# Nanobody edits against Yersinia acyl carrier protein

Target, Yersinia acyl carrier protein: MSVTDRSDNILYVDILQWLQKNLVMITNCPLSKINPDARLILDLHIDSLEILELVIEVEKKTAKPLADDVWLQWNTINDIVEYIMLTKVTE

Starting nanobody (both chains numbered sequentially): QVQLQESGGGLVQAGGSLKLSCTASGLTFRKFILGWFRQIARKKREFVASIRRFNGSTNYLDSVKGRFIISRDDAKNTLYLQMNSLKPEDTAVYYCAATRGLGPGEPEEEYDYWGQGTQVTVSS

The two are predicted to dock like this:
Amino acid sequence: MSVTDRSDNILYVDILQWLQKNLVMITNCPLSKINPDARLILDLHIDSLEILELVIEVEKKTAKPLADDVWLQWNTINDIVEYIMLTKVTE
Amino acid sequence: QVQLQESGGGLVQAGGSLKLSCTASGLTFRKFILGWFRQIARKKREFVASIRRFNGSTNYLDSVKGRFIISRDDAKNTLYLQMNSLKPEDTAVYYCAATRGLGPGEPEEEYDYWGQGTQVTVSS
């Protein structure tokens, strides 16, 4: 493991916790169900309005517009965390 | 110029093990979804395994699950495939592949960079 791996792990956990907090506020979903492998629709039952609210919060978090073809591909919590990670990590 | 290079292939008896490696030059694996594919003679390449960037979650072709273990070492810019309990039907050319895309990492069309392949032959 490299120093980069350790830094990525810290950032990953921070972003996941941010996402969990926001999803608890947006949805009826209990915190304990919002895991990286949880599927937004099939496991968490997030509806279309809640998805759009989430998109707005992610755009604020990254300070970048979020293209429709990106968020429409999101299936799991991890897909969102990875997206945010990609906007923040350098090579 | 981006290059992916597989190694570790060869001839092995059924029930045996092999460990494949893939190294990259001209790109850094850290932000990439990495995958292994295989091509059995005269067939389309099929997905074998993938590993996600950052959290390292894995996905496997059902027929190899429990026998193959994909792993990555981003510090060494290297992808691995530990293949255990090998069967003659595992005989194929194995390819490593990489993508920065946002998809699930199973369809071969998602992968932008490909190695040259390494032959694995499992004798009965």
């Amino acid at each position: 493991m490299s120093v980069t791996d350790r830094s990525d792990n810290i950032l990953y956990v921070d972003i996941l916790q941010w996402l969990q907090k926001n999803l608890v506020m947006i949805t009826n979903c209990p915190l304990s169900k919002i895991n990286p492998d949880a599927r937004l629709i099939l496991d968490l039952h997030i509806d279309s309005l809640e998805i759009l609210e989430l998109v707005i919060e992610v755009e604020k978090k990254t300070a970048k517009p979020l293209a429709d073809d990106v968020w429409l591909q999101w299936n799991t919590i991890n897909d969102i965390v990875e997206y945010i990670m990609l906007t923040k990590v350098t090579e | 110029q981006v290059q992916l290079q597989e190694s570790g292939g060869g001839l092995v008896q059924a029930g045996g093990s092999l460990k494949l490696s893939c190294t990259a030059s001209g790109l850094t694996f850290r932000k990439f979804i990495l995958g292994w594919f295989r091509q059995i003679a005269r067939k389309k390449r099929e997905f074998v395994a993938s590993i996600r960037r950052f959290n390292g979650s894995t996905n496997y072709l059902d027929s190899v699950k429990g026998r193959f273990i994909i792993s990555r070492d981003d510090a060494k810019n290297t992808l691995y495939l530990q293949m255990n309990s090998l069967k003659p039907e595992d005989t194929a050319v194995y390819y490593c592949a990489a993508t920065r895309g946002l998809g699930p990492g199973e369809p071969e069309e998602e992968y932008d960079y490909w190695g040259q392949g390494t032959q694995v032959t499992v004798s009965s």

All structures and binding effects here are computed, not measured, and may be mistaken.

## Variant 1

With the starting nanobody as the reference, what does K31L/L34M/N55G/L102I do?

Result: Predicted affinity decreases sharply. No reliable pose emerges, so no single edit can be blamed. In the reference, CDR1 Lys31 lies against target Leu86, Val89 and Thr90, and CDR2 Asn55 hydrogen-bonds to target Tyr12 and Asn78, which glycine has no side chain to do.

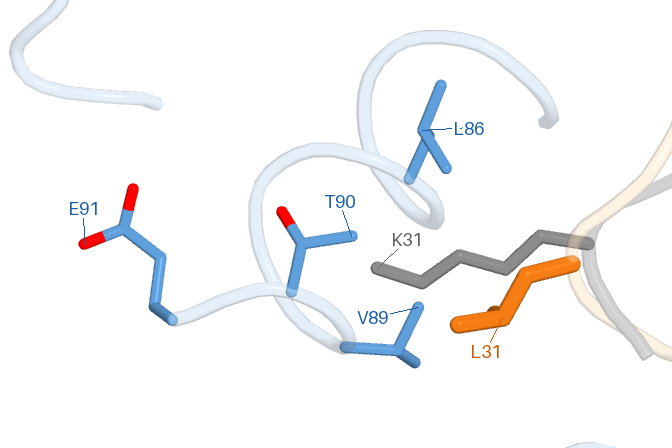
K31L near target Leu86, Val89 and Thr90, with the old side chain gray, the new orange and target residues blue. Dashes in these pictures mark polar contacts in a single prediction; the text goes by what most predictions agree on, which may be fewer bonds.

## Variant 2

How does R30K/F54Y/N55R/L102I compare?

Result: It underperforms badly in silico, with no dependable placement. The edits disturb Arg30, which forms a salt bridge with target Asp8, and CDR2 Phe54, which rests on target Glu82, Met85, Leu86 and Val89. Tyrosine's hydroxyl may fit that largely nonpolar patch poorly.

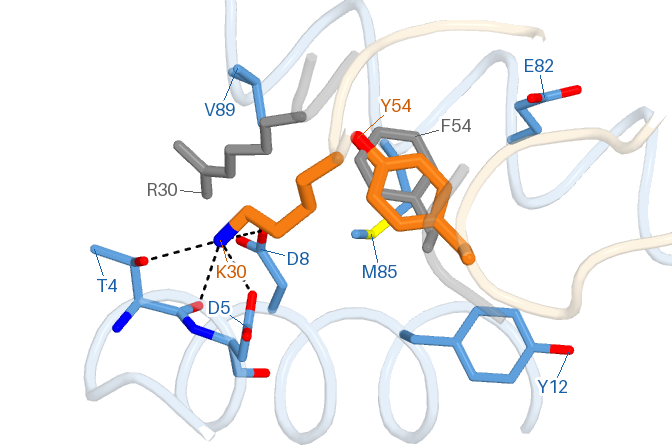
F54Y and R30K with target Asp8, Tyr12, Glu82 and Met85.

## Variant 3

What follows from K31L/N55G/E106R?

Result: The combination is expected to hurt. Leu31 keeps only target Thr90, and Gly55 trades two hydrogen-bond partners for a glancing touch on target Asn9, plausibly loosening the interface. CDR3 position 106 makes no lasting contact either way.

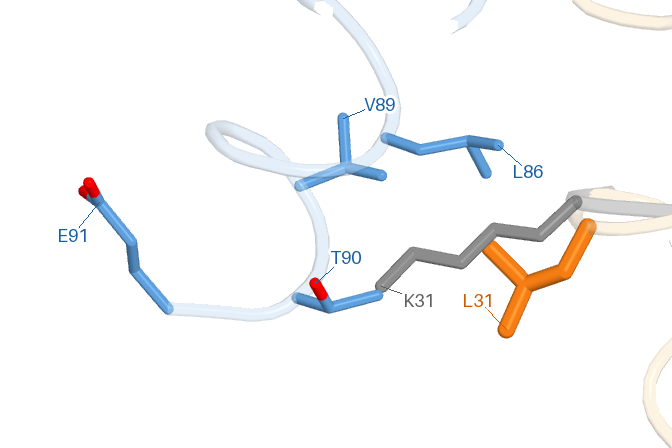
K31L beside target Leu86, Val89 and Thr90.

## Variant 4

What does N55Y do alone?

Result: Predicted affinity increases, and this variant becomes the reference. Asn55's hydrogen bonds give way to a ring lying against target Tyr12, Pro36 and Asn78. Tyr55 and neighboring Ser57 both hydrogen-bond to target Asp37. Broader coverage by a ring with a polar tip probably explains the gain.

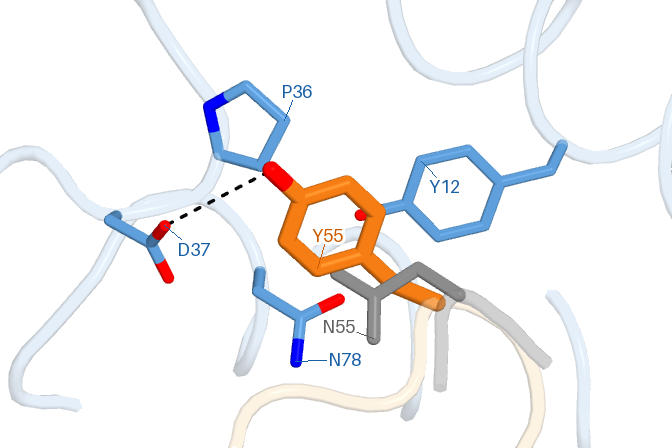
N55Y among target Tyr12, Pro36, Asp37 and Asn78.

## Variant 5

How does Y55N/L102N fare?

Result: It is computed to be unfavorable. Asn55 recovers its hydrogen bonds but gives up target Pro36 and Asp37, undoing the previous edit. In CDR3, polar Asn102 also loses leucine's contact with target Val70.

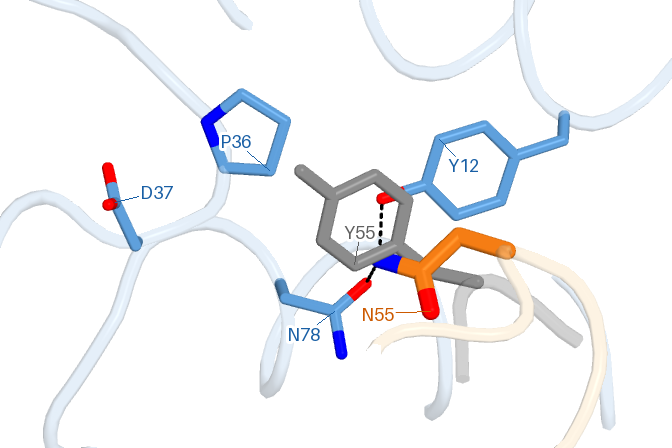
Y55N with target Tyr12, Pro36, Asp37 and Asn78.

## Variant 6

What is the effect of R52K/Y55Q/L102I/G103E?

Result: It is predicted to weaken binding greatly, and the pose becomes uncertain. In the reference, CDR2 Arg52 pairs with both target Asp79 and Glu82. Lysine keeps the charge but may span two carboxylates less well. Tyr55's ring also goes, and Glu103 adds acid near an acidic surface.

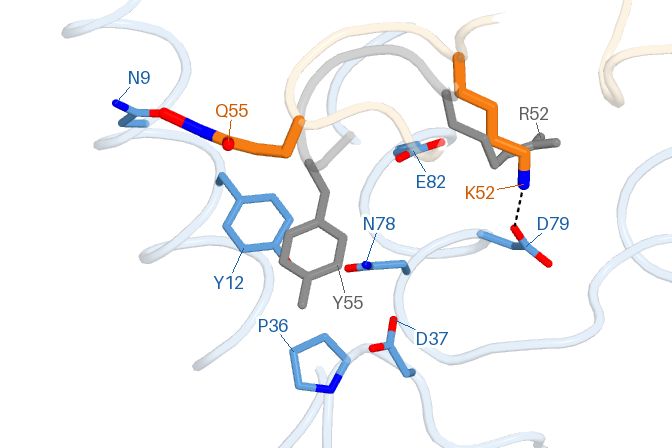
Y55Q and R52K near target Tyr12, Asp37, Asp79 and Glu82.

## Variant 7

What happens with S57F/L102I/E106R?

Result: This variant outperforms the reference in silico and replaces it, in a shifted pose. Phe57 forgoes serine's hydrogen bond to target Asp37 and covers target Tyr12, Pro36 and Asn78, while Tyr55 moves toward target Asn9. Position 102 leaves target Val70 for Gln73 and Asp79, and binder Gly103's backbone hydrogen-bonds to that aspartate. Arg106 makes no steady contact. The second ring may help, but no edit is isolated.

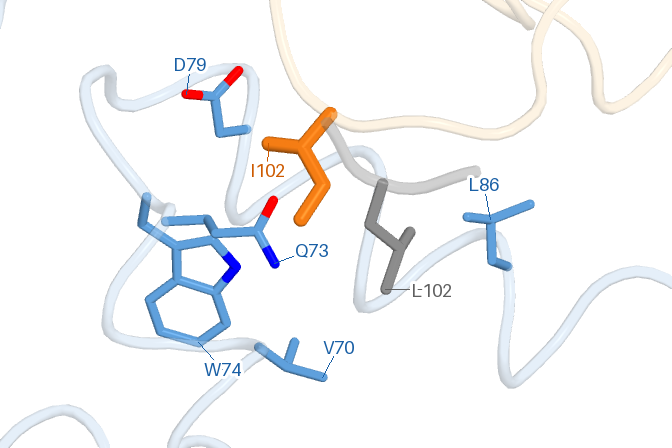
L102I with target Val70, Gln73 and Asp79.

## Variant 8

Where does K31L/Y55G/G101R lead?

Result: It is expected to hurt considerably. The pose shifts, and Leu31 touches only target Thr90, losing lysine's salt bridge to target Glu91 and its contacts with Leu86 and Val89. Gly55 merely grazes target Asn9 and Tyr12, where the ring had rested. CDR3 Arg101 finds no partner to compensate.

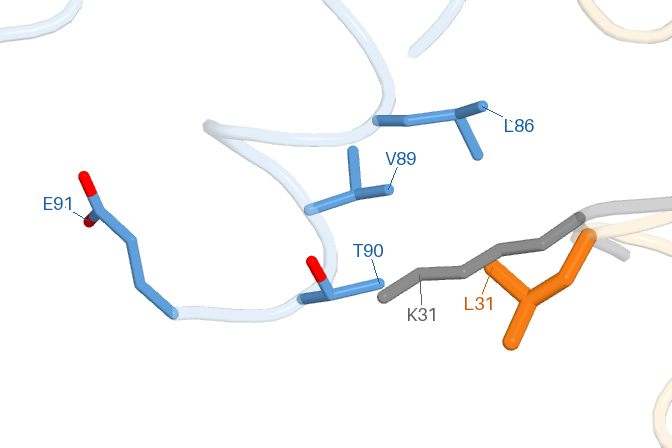
K31L near target Leu86, Val89, Thr90 and Glu91.

## Variant 9

What does L34M/R100L change?

Result: The pair is computed to be favorable and is carried forward. CDR3 position 100 loses its salt bridge to target Glu91, and neither new side chain steadily touches the target. Binder Thr28 now hydrogen-bonds to Glu91 and framework Arg72 meets target Thr4, but Lys31 loses contacts. These exchanges do not clearly explain the gain.

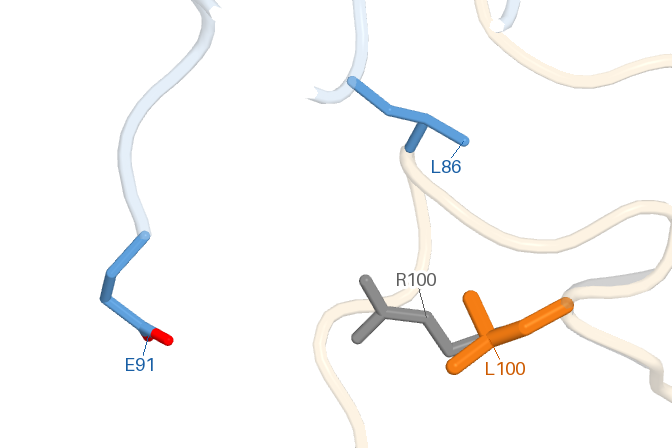
R100L with target Leu86 and Glu91.

## Variant 10

How does R52E/Y55S/F57V/G103E perform?

Result: Predicted affinity decreases steeply, with no trustworthy pose. Glu52 puts negative charge where arginine paired with target Asp79 and Glu82, and Glu103 adds more beside Asp79, so repulsion is likely. Both binder rings around target Tyr12 disappear as well.

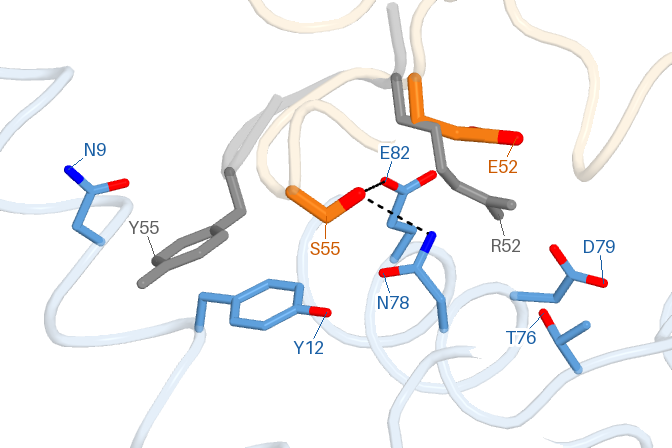
R52E and Y55S near target Tyr12, Asp79 and Glu82.

## Variant 11

What comes of K31G/R52H?

Result: It is computed to be highly unfavorable, and the model cannot settle on a placement. Glycine removes the side chain that lay on target Leu86 and Val89. Histidine, shorter than arginine and mostly neutral, probably cannot sustain the salt bridges to target Asp79 and Glu82.

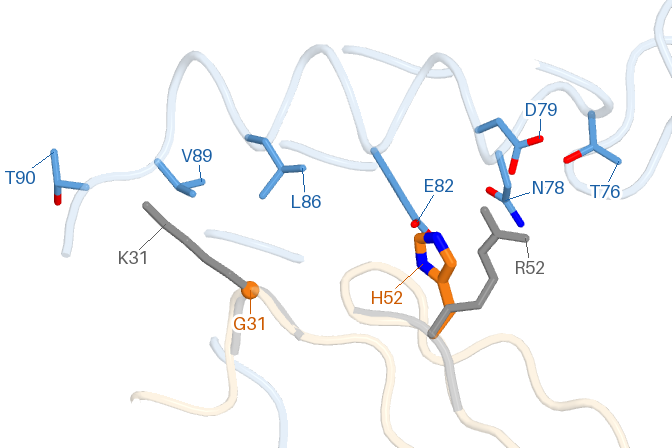
R52H and K31G, overlaid on the reference pose, with target Asp79, Glu82, Leu86 and Val89.

## Variant 12

How does Y55G/I102L/E110D compare?

Result: It underperforms in silico by a wide margin. Gly55 loses the ring's hold on target Asn9 and Tyr12, while position 102 moves from target Gln73 and Asp79 to Val70 and Tyr83. Framework contacts with target Met1 and Ser2 also vanish. CDR3 position 110 stays out of contact, making the other two edits likelier causes.

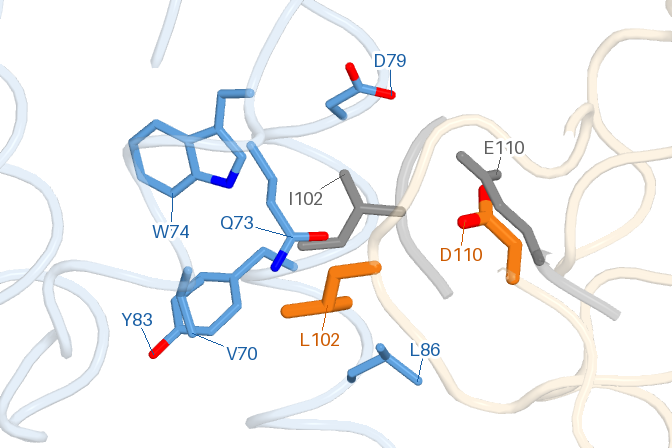
I102L and E110D, with target Val70, Gln73, Asp79 and Tyr83.

## Variant 13

What is the outcome of K31L/I33T/G101K/P104D?

Result: It is predicted to strengthen binding and becomes the reference. Leu31 keeps lysine's contacts with nonpolar target Leu86 and Val89, whereas in variants 3 and 8, which also had Gly55, it reached only Thr90. The other edited positions make no steady contact. Binder Arg30 gains packing on target Asp5 and Asp8, and Phe54 on target Tyr12, though Thr28 releases target Glu91. The benefit may come indirectly from reshaped loops.

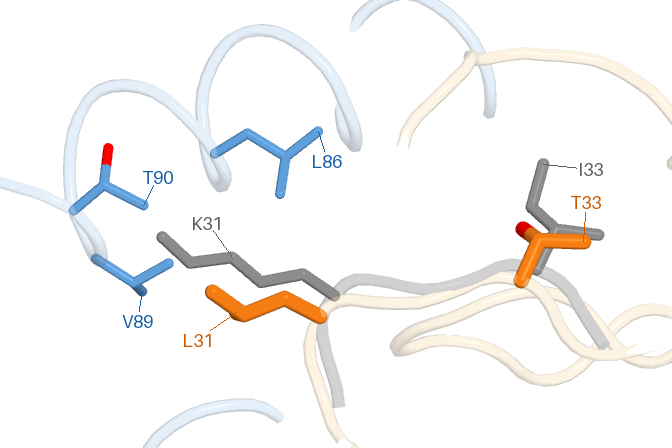
K31L and I33T, with target Leu86, Val89 and Thr90.

## Variant 14

What does L31T/R52N/Y55T/I102N do?

Result: It is expected to hurt severely, and no convincing pose remains. Polar residues replace Leu31, Arg52, Tyr55 and Ile102, the last of which now rests on target Asp79, Glu82, Tyr83 and Leu86. Losing salt bridges and packing together is a plausible cause.

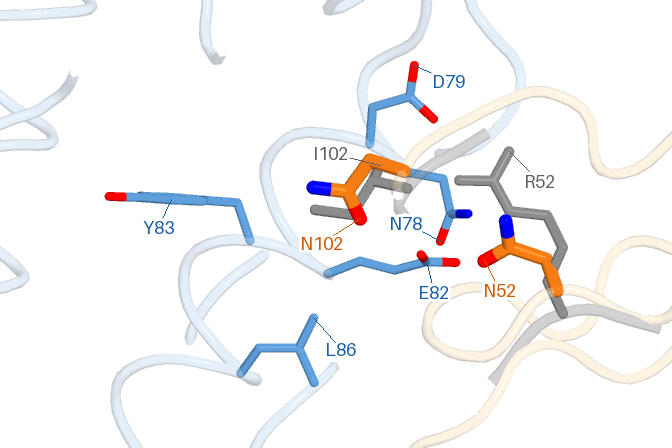
I102N and R52N, overlaid on the reference pose, with target Asp79, Glu82, Tyr83 and Leu86.

## Variant 15

How does F54Y/I102L fare?

Result: Predicted affinity decreases markedly, leaving the placement unresolved. Phe54 sits among target Asp8, Tyr12, Glu82, Met85 and Leu86, perhaps with no room for a hydroxyl, as variant 2 also suggests. Leucine branches differently from Ile102 and may fit its site less well. Either edit could be responsible.

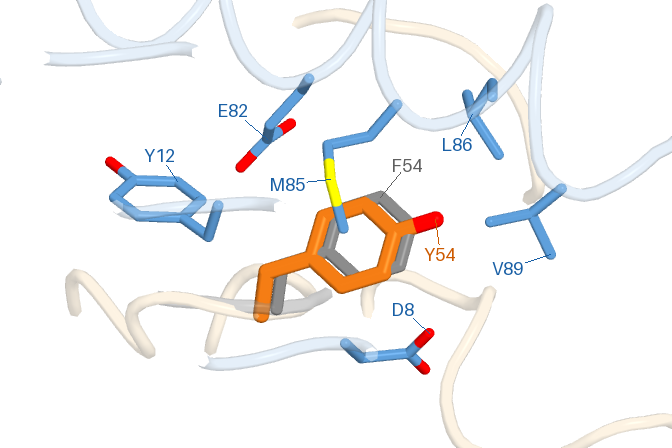
F54Y among target Asp8, Tyr12, Glu82, Met85 and Leu86.

## Variant 16

What is the effect of Y55G/F57R?

Result: The pair is predicted to weaken binding substantially. Arg57 keeps phenylalanine's packing on target Pro36 and Asn78, adds hydrogen bonds to Tyr12 and Asn78, and forms a salt bridge with Asp37. Gly55, however, abandons target Tyr12 and Pro36, and framework Asp74 comes near the like-charged target Asp5. The new polar bonds apparently cannot make up for two lost rings.

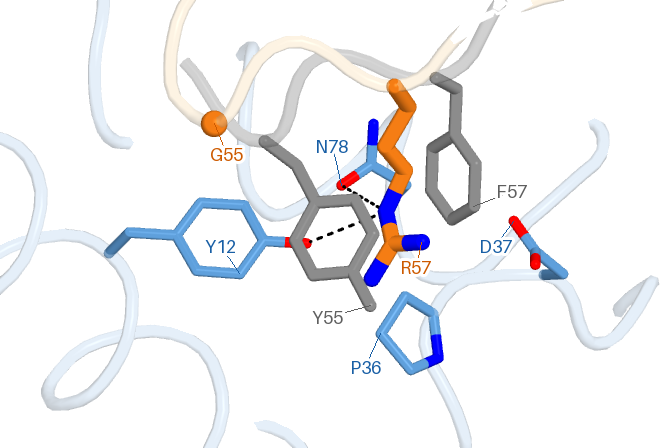
F57R and Y55G with target Tyr12, Pro36, Asp37 and Asn78.

## The final design

Variant 13 is the best overall. It carries K31L/I33T/L34M/N55Y/S57F/R100L/G101K/L102I/P104D/E106R, has a confidently modelled interface, and far outperforms the starting nanobody in silico.

Final sequence: QVQLQESGGGLVQAGGSLKLSCTASGLTFRLFTMGWFRQIARKKREFVASIRRFYGFTNYLDSVKGRFIISRDDAKNTLYLQMNSLKPEDTAVYYCAATLKIGDGRPEEEYDYWGQGTQVTVSS

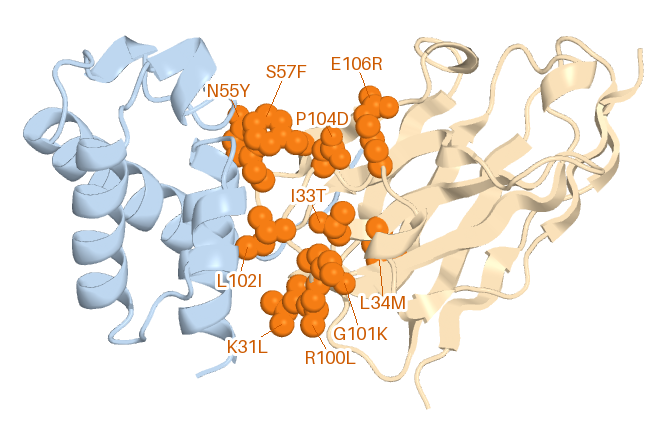
The final complex, with the target pale blue, the binder pale orange and side chains that differ from the start as orange spheres.

## What the predictions favor

The predictions favor arginines facing the target's acids: binder Arg52 at Asp79 and Glu82, Arg53 at Glu82, and Arg30 at Asp8. They also favor three CDR2 rings, with Phe54 against target Tyr12, Met85 and Leu86, Tyr55 against Tyr12 and Pro36, and Phe57 against Pro36, Asp37 and Asn78. Only Tyr55 has the support of an edit made alone.

Aliphatic side chains complete the patch: Ile102 lies by target Tyr83 and Leu86, and position 31 lays leucine, or lysine's carbon chain, on target Leu86 and Val89. Framework residues 72 to 74 hold the target's N-terminus, partly through backbone hydrogen bonds.

The predictions argue against replacing Arg52, removing the ring at 55, or placing tyrosine at 54, asparagine at 102 or glutamate at 103, and they lean toward isoleucine over leucine at 102. These warnings all come from combined edits, so each remains an inference.